Client: What surface does this nanobody cover on its target, a bacterial ankyrin repeat domain-containing protein?

The target sequence: MVKEFVIAAHGNLEKTKVMLAAEPGLVNATWDWGGGDFEQAIGGAGHMGRKDIADFLISQGARMDIFVAAMLGDLDLVKAWLQAQPHQATARGPHGIPLLVHAQMGAKNGVKEASGVVEFLQSMAASQKA

The starting nanobody: QVQLVESGGGSAQPGGSLRLSCAVSGSTEDAFNWGWFRQAPGKQRELVARILPSVNIINYADSVKGRFTISRDNGWNTVYLQSNSLKPEDSAVYYCNVYSLAEEEDSLEEYWGQGTQVTVSS

This is the structural model for those sequences.
């Protein structure tokens, strides 16, 4: 049940809706792919750049993280997270996928605000100095 | 750098089958998303199937679910799309695609093949 739901959230909005309606407890359920590779449904939507699925899950009570915020193009939230937790700039999301890649996937999938996060993250990496 | 070459396209009758192949060369250790897309004349390119290599997650477009199967060999030297129960609506140029991390990590690269034509007659 949990694995199938997490898989559905990677690209199938209608199946995600149907499964969650039948089992509301799935909204924040976590699947371990092995070796500590943990993923919630919203994490799959995040690295796949699926704003429609991410928005639906948030509307149903899914917890968000910096990776999803980056895909959604929420620059203010990404900045606030990095101010509070600077190490998240080098953290990796599900499957080891970097923060910048989440923003890039959002931008490639038409989330216009994600381009601003891409620019911010790239400028931050370029300016990292002693 | 990844290079992709599709093959296995051709003509089929309705209800027939074709097996598309994507020959993969170059470094694939940083690849994290493999897909098949298709584009019919005058239409937008659309996702057909995708697979995430680290966890073998597979997603299909609703229009092909139950009829098409994405797979790969153990070394990721070839990615396949087994296309069964073909319909005239499946006629398109089929492309394989890879998303990979750049050498300077934290950045995305995408690779596309040249495409292979699938034509399903009436």
């Amino acid at each position: 049940m949990v694995k199938e739901f997490v898989i559905a959230a990677h690209g199938n909005l209608e199946k995600t809706k149907v499964m969650l309606a039948a089992e509301p407890g799935l909204v924040n359920a976590t699947w371990d792919w092995g070796g500590g590779d943990f993923e919630q449904a919203i994490g799959g939507a995040g690295h796949m750049g699926r704003k429609d699925i991410a928005d639906f899950l948030i509307s149903q009570g899914a917890r968000m993280d910096i990776f999803v915020a980056a895909m959604l193009g929420d620059l203010d939230l990404v900045k606030a997270w990095l101010q509070a937790q600077p190490h998240q700039a080098t953290a990796r999301g599900p499957h080891g996928i970097p923060l910048l890649v989440h923003a890039q996937m959002g931008a490639k999938n038409g989330v216009k605000e994600a381009s601003g996060v891409v620019e911010f993250l790239q400028s931050m990496a370029a300016s990292q100095k002693a | 750098q990844v290079q992709l070459v599709e093959s296995g396209g051709g003509s089929a009758q309705p209800g027939g089958s074709l097996r598309l192949s994507c020959a993969v060369s170059g470094s694939t250790e940083d690849a994290f998303n493999w897909g098949w897309f298709r584009q019919a004349p005058g239409k937008q390119r659309e996702l057909v199937a995708r697979i995430l290599p680290s966890v073998n997650i597979i997603n299909y477009a609703d229009s092909v679910k139950g009829r098409f199967t994405i797979s790969r060999d153990n070394g990721w030297n070839t990615v396949y799309l087994q296309s069964n129960s073909l319909k005239p609506e499946d006629s398109a140029v089929y492309y394989c695609n890879v998303y990979s991390l750049a050498e300077e990590e934290d950045s995305l690269e995408e690779y596309w093949g040249q495409g292979t034509q699938v034509t399903v007659s009436s």

Consultant: It covers a largely hydrophobic face with polar residues around it. Numbering each chain sequentially, without an antibody scheme, CDR2 lies against the target's Ile7, His10, Trp33, His47, Met48 and His95. CDR1 meets its Ile97 and Val101, while CDR3 runs from its Pro98 to Lys108. These structures and all the effects we discuss come from prediction, with no binding measured.

Client: What happens to the nanobody with isoleucine in place of Leu101, leucine in place of Asp106 and aspartate in place of Glu110?

Consultant: This CDR3 mutant is predicted to stabilize the complex greatly and becomes the current lead. Ile101 still touches the target's Pro98, Leu106 adds target Thr90 to its Pro98 contact, and Asp110 keeps the salt bridge to target Lys108. The binder's Glu103 also pairs with target Arg92, and its Leu108 reaches target Val101. Leucine plausibly suits proline's nonpolar ring better than aspartate, but the mutations share the credit.

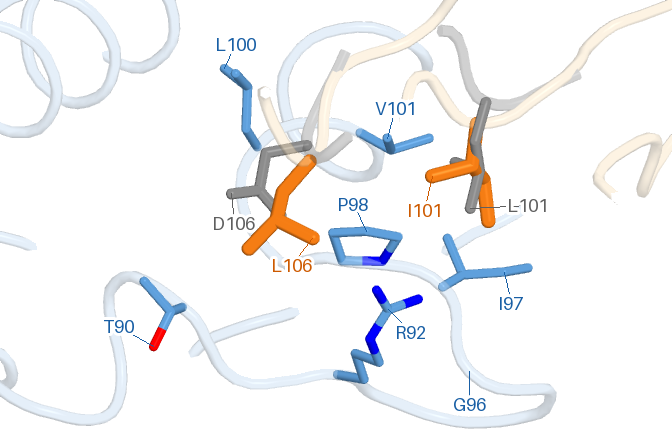
Leucine in place of Asp106 and isoleucine in place of Leu101 near target Thr90 and Pro98, with old side chains gray, new ones orange and target residues blue. The close-ups each come from a single predicted structure, whose polar contacts are dashed; the description keeps to bonds found in a majority of the models.

Client: And tyrosine in place of Phe32, serine in place of Glu104 and isoleucine in place of Leu108?

Consultant: They are predicted to destabilize the complex severely, leaving no reliable pose. Glu104 has no steady contact to lose, but Phe32 in CDR1 rests on the target's Ile97 and Val101. Leu108 lies against target Val101, Gln104 and Lys108, with a backbone hydrogen bond to Gln104. Disturbing either hydrophobic contact could be responsible.

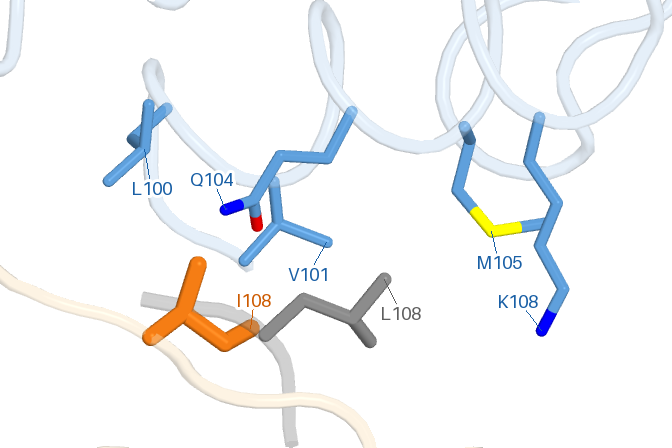
Isoleucine in place of Leu108 beside target Val101, Gln104 and Lys108.

Client: What about glutamine in place of Leu52, valine in place of Asn59 and threonine in place of Leu108?

Consultant: Again the prediction is strong destabilization, without a trustworthy pose. In CDR2, Leu52 sits against the target's His47 and Met48, while Asn59 only grazes the surface. Making both leucines polar probably sacrifices hydrophobic packing.

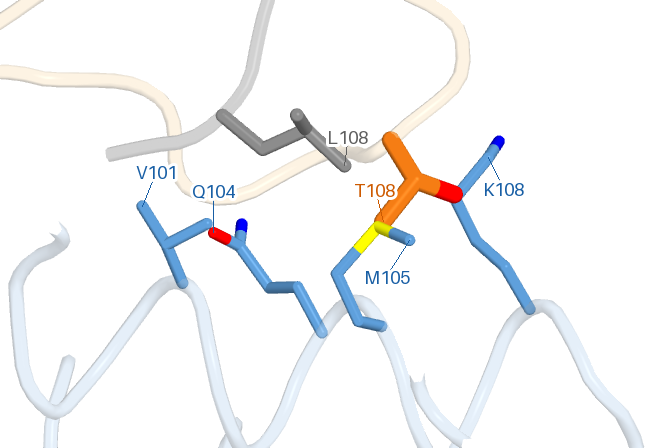
Threonine in place of Leu108, overlaid on the earlier pose near target Val101, Gln104 and Lys108.

Client: Isoleucine in place of Leu108, alone?

Consultant: That suffices for a large predicted destabilization. Ile108 makes no steady contact, losing leucine's hold on target Val101, Gln104 and Lys108. Shape seems to matter, since isoleucine is equally hydrophobic but branches closer to the backbone.

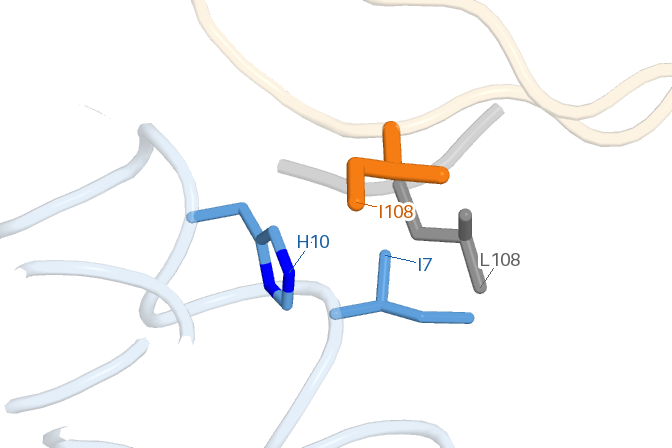
Isoleucine in place of Leu108, with the old binder overlaid on the new pose, and target Ile7 and His10.

Client: Asparagine in place of Ser107?

Consultant: It is predicted to destabilize the complex, so serine stays. This CDR3 position keeps its hydrogen bond to target Gln104 and adds contact with target Leu100, so the contacts don't explain the loss.

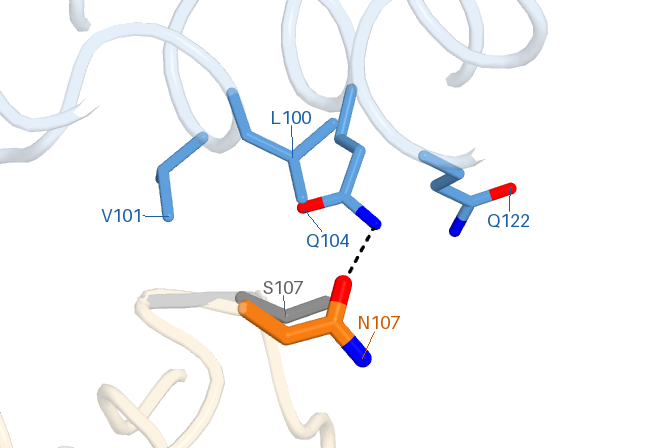
Asparagine in place of Ser107 near target Leu100 and Gln104.

Client: How does leucine in place of Asn33 fare?

Consultant: It is predicted to stabilize the complex and joins the current lead. Asparagine only brushes the target's Met48, whereas leucine settles against Met48 and Met105. Its CDR1 neighbor Phe32 also gains target His47 and Met105. A nonpolar side chain likely covers those methionines better than a small amide.

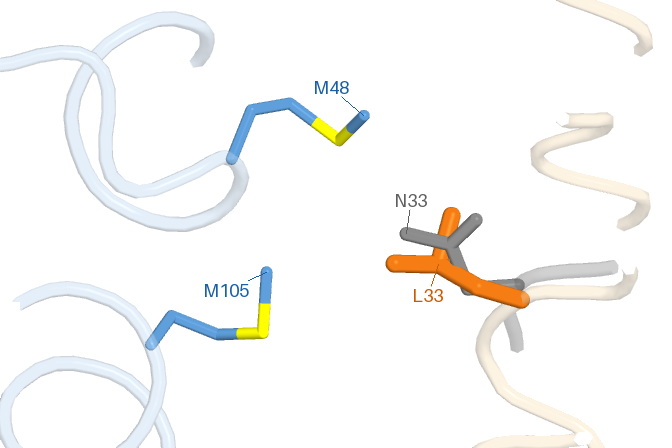
Leucine in place of Asn33 beside target Met48 and Met105.

Client: Isoleucine in place of Leu52, with aspartate in place of both Val55 and Ser107?

Consultant: The mutant is predicted to destabilize the complex sharply, and no dependable pose emerges. Leu52 makes only glancing contacts in the current lead, but Val55 nestles against target Trp33 and His95, and Ser107 bonds to target Gln104. Burying charge at either site may be costly.

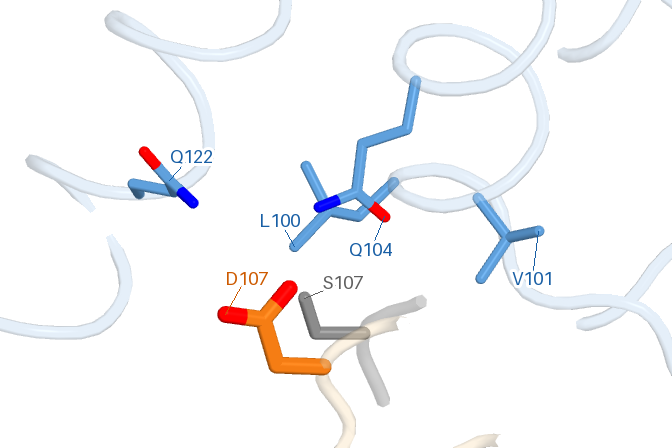
Aspartate in place of Ser107, overlaid on the earlier pose near target Leu100 and Gln104.

Client: Tyrosine in place of Arg50, isoleucine in place of Leu108 and proline in place of Asp110?

Consultant: Strong destabilization is predicted, with the pose unresolved. Arg50 in CDR2 only skims the target's methionines, and proline cannot replace Asp110's salt bridge to target Lys108. Ile108 is already damaging alone, so the other mutations are hard to judge.

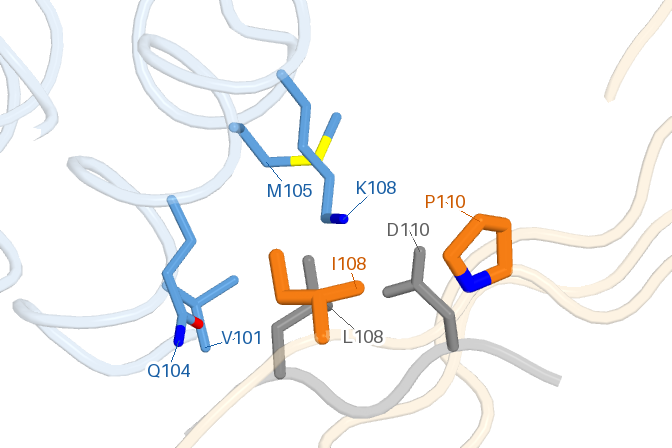
Isoleucine in place of Leu108 and proline in place of Asp110 near target Gln104 and Lys108.

Client: Tyrosine in place of Leu33?

Consultant: Predicted stability is about the same, and leucine stays. Tyrosine keeps both methionine contacts and hydrogen bonds to target His47 and the backbone of His47 and Met48. However, the binder's Phe32 loses target His47 and Met105, which may cancel the gain.

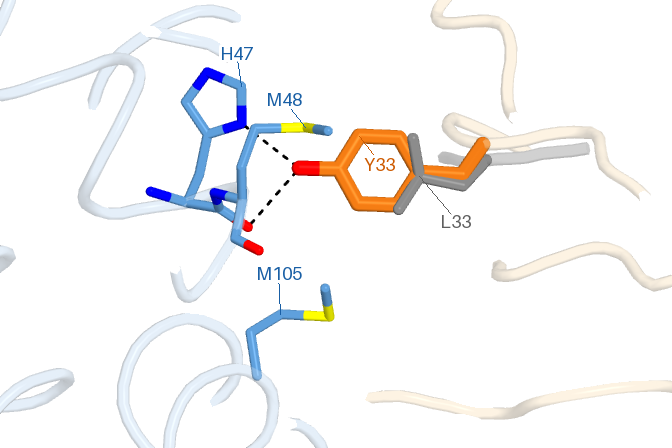
Tyrosine in place of Leu33 among target His47, Met48 and Met105.

Client: Arginine in place of Asp30, methionine in place of Trp34 and leucine in place of Tyr99?

Consultant: Together they are predicted to stabilize the complex, making this the current lead. Unlike aspartate, Arg30 in CDR1 reaches the target, hydrogen bonding to the backbone of His95 and Gly96 despite the like charge of nearby Arg92. Position 34 still makes no steady contact, and Leu99 in CDR3 preserves tyrosine's contacts with target Met105 and Lys108. No single mutation can be credited.

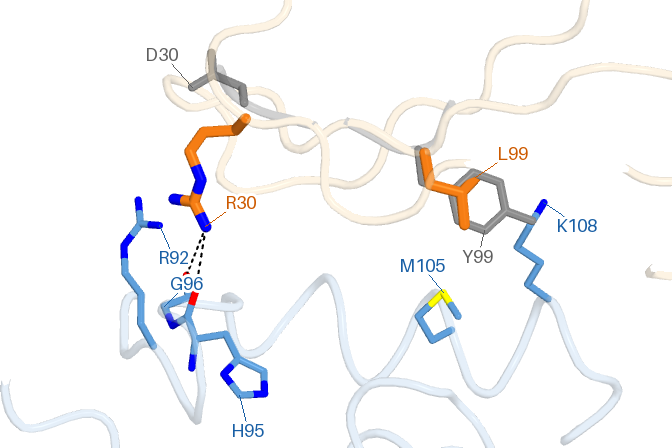
Arginine in place of Asp30 and leucine in place of Tyr99, with target Arg92, His95, Gly96, Met105 and Lys108.

Client: Arginine in place of Leu106?

Consultant: Predicted stability hardly changes, so the current lead stands. Arginine touches target Thr90 and Pro98 as leucine does, presumably through its hydrocarbon stem.

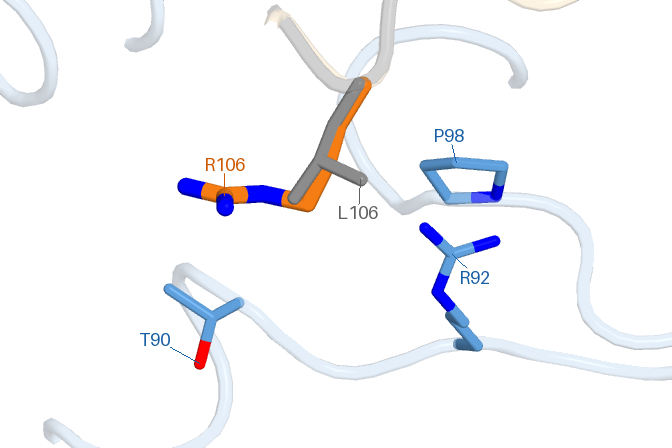
Arginine in place of Leu106 near target Thr90, Arg92 and Pro98.

Client: Proline in place of Ser107, arginine in place of Leu108 and asparagine in place of Asp110?

Consultant: These are predicted to destabilize the complex heavily, with no convincing pose. They remove the hydroxyl that serine offers target Gln104, the well-fitted leucine and the charge that pairs with target Lys108. Arginine might also repel that lysine.

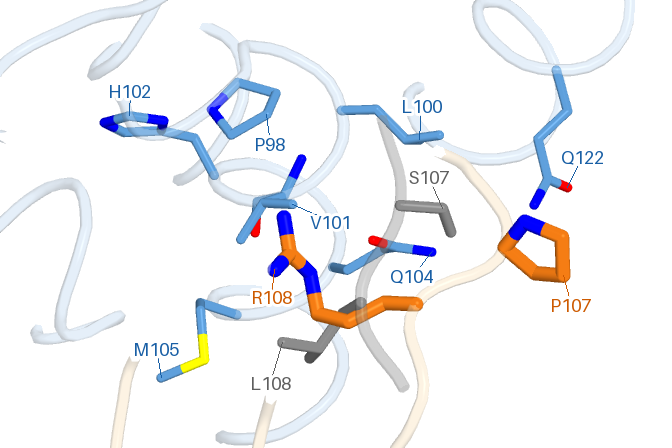
Arginine in place of Leu108 and proline in place of Ser107, overlaid on the earlier pose near target Leu100, Val101 and Gln104.

Client: Glutamine in place of Phe32, tryptophan in place of Glu103 and methionine in place of Leu106?

Consultant: The predicted complex is much less stable. Gln32 retains only target Ile97, giving up His47, Val101 and Met105, and Trp103 loses the salt bridge to target Arg92. Met106 keeps leucine's contacts, so the lost ring and charge are likelier causes.

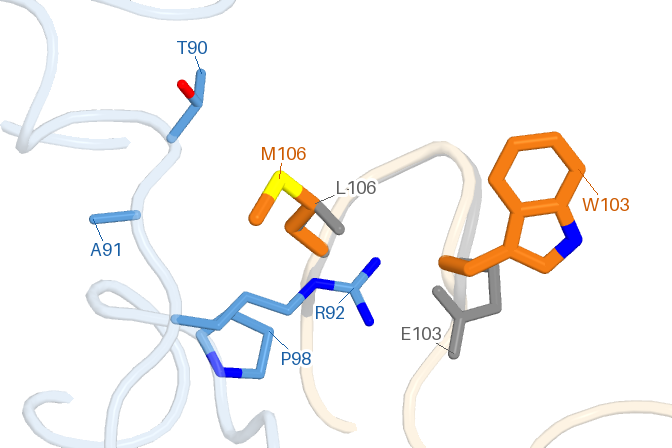
Methionine in place of Leu106 and tryptophan in place of Glu103 near target Thr90, Arg92 and Pro98.

Client: Threonine in place of Ser107?

Consultant: The prediction is essentially neutral, and serine remains. Threonine maintains the hydrogen bond to target Gln104, suggesting that a small hydroxyl side chain suits this spot.

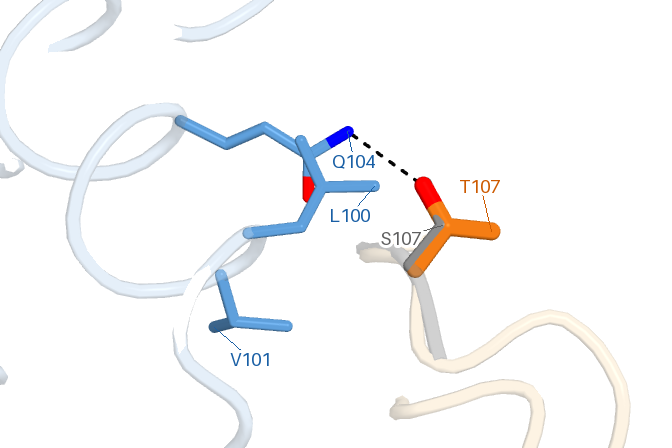
Threonine in place of Ser107 beside target Gln104.

Client: Threonine in place of Arg50, isoleucine in place of Val55 and valine in place of Leu106?

Consultant: This mutant is predicted to destabilize the complex greatly. Positions 50 and 55 keep their contacts, but the shorter Val106 misses target Thr90. The binder's Phe32 loses target His47, while its Ile101 gains target Val101. These modest shifts don't fully explain so large a drop.

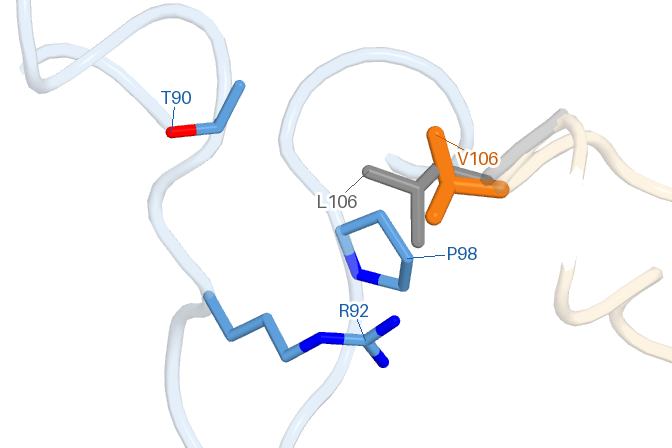
Valine in place of Leu106 near target Thr90 and Pro98.

Client: Serine in place of Arg30, arginine in place of Ser54 and threonine in place of Glu105?

Consultant: Predicted stability stays about level, so none is kept. Ser30 loses arginine's hydrogen bonds, but Arg54 in CDR2 now bonds to the target's His95 backbone, perhaps compensating. Position 105 still just grazes target Leu100. The binder's Ile101 gains target Val101 as its Leu99 loses target Met105.

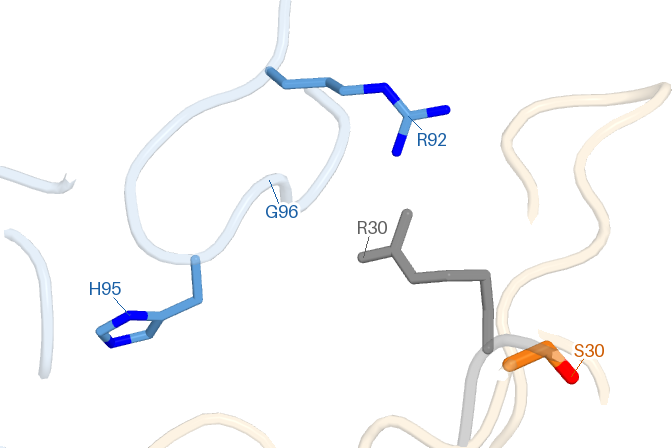
Serine in place of Arg30 near target Arg92, His95 and Gly96.

Client: Valine in place of Ile101?

Consultant: No appreciable change is predicted, and isoleucine stays. Valine still rests on target Pro98, so the extra carbon appears dispensable.

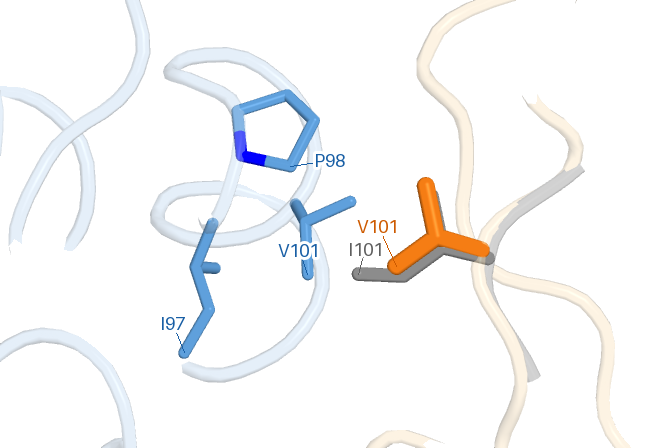
Valine in place of Ile101 beside target Pro98.

Client: Which design is best overall?

Consultant: The one carrying Arg30, Leu33, Met34, Leu99, Ile101, Leu106 and Asp110. It is predicted to form a far more stable complex than the start, with a confidently modelled interface.

Its sequence: QVQLVESGGGSAQPGGSLRLSCAVSGSTERAFLMGWFRQAPGKQRELVARILPSVNIINYADSVKGRFTISRDNGWNTVYLQSNSLKPEDSAVYYCNVLSIAEEELSLEDYWGQGTQVTVSS

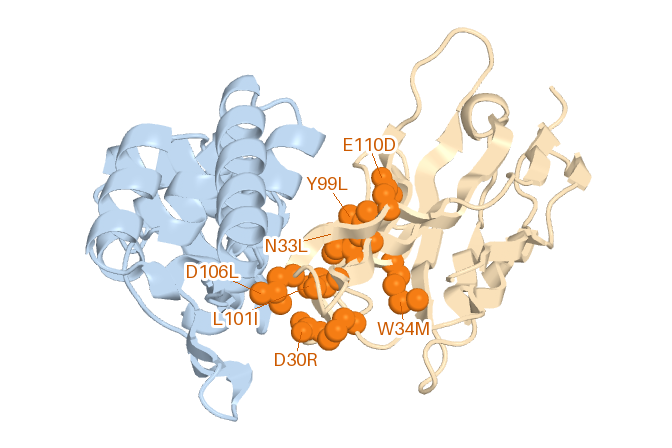
The whole final complex, with the target pale blue, the binder pale orange and side chains that differ from the start as orange spheres.

Client: So what does this target want from a binder?

Consultant: The predictions favor well-shaped hydrophobic contacts edged by polar ones. The clearest preference is leucine at binder position 108, against target Val101, Gln104 and Lys108. They also favor Phe32 over target Ile97 and Val101, and leucine or tyrosine at 33 by target Met48. Binder Val55 and Ile57 cover target Trp33, and Leu99 covers target Met105. Around target Pro98, isoleucine or valine serves at 101, and leucine or arginine at 106.

At the edges, the favored design has serine at 107 for target Gln104, with threonine tolerated, and acidic residues at 103 and 110 for target Arg92 and Lys108. An arginine reaches the target's His95 backbone from 30 or, alternatively, 54.

The predictions argue against isoleucine at 108 and asparagine at 107. More tentatively, since these appear only in combinations, they disfavor polar replacements for Phe32 or Val55 and removing either salt bridge.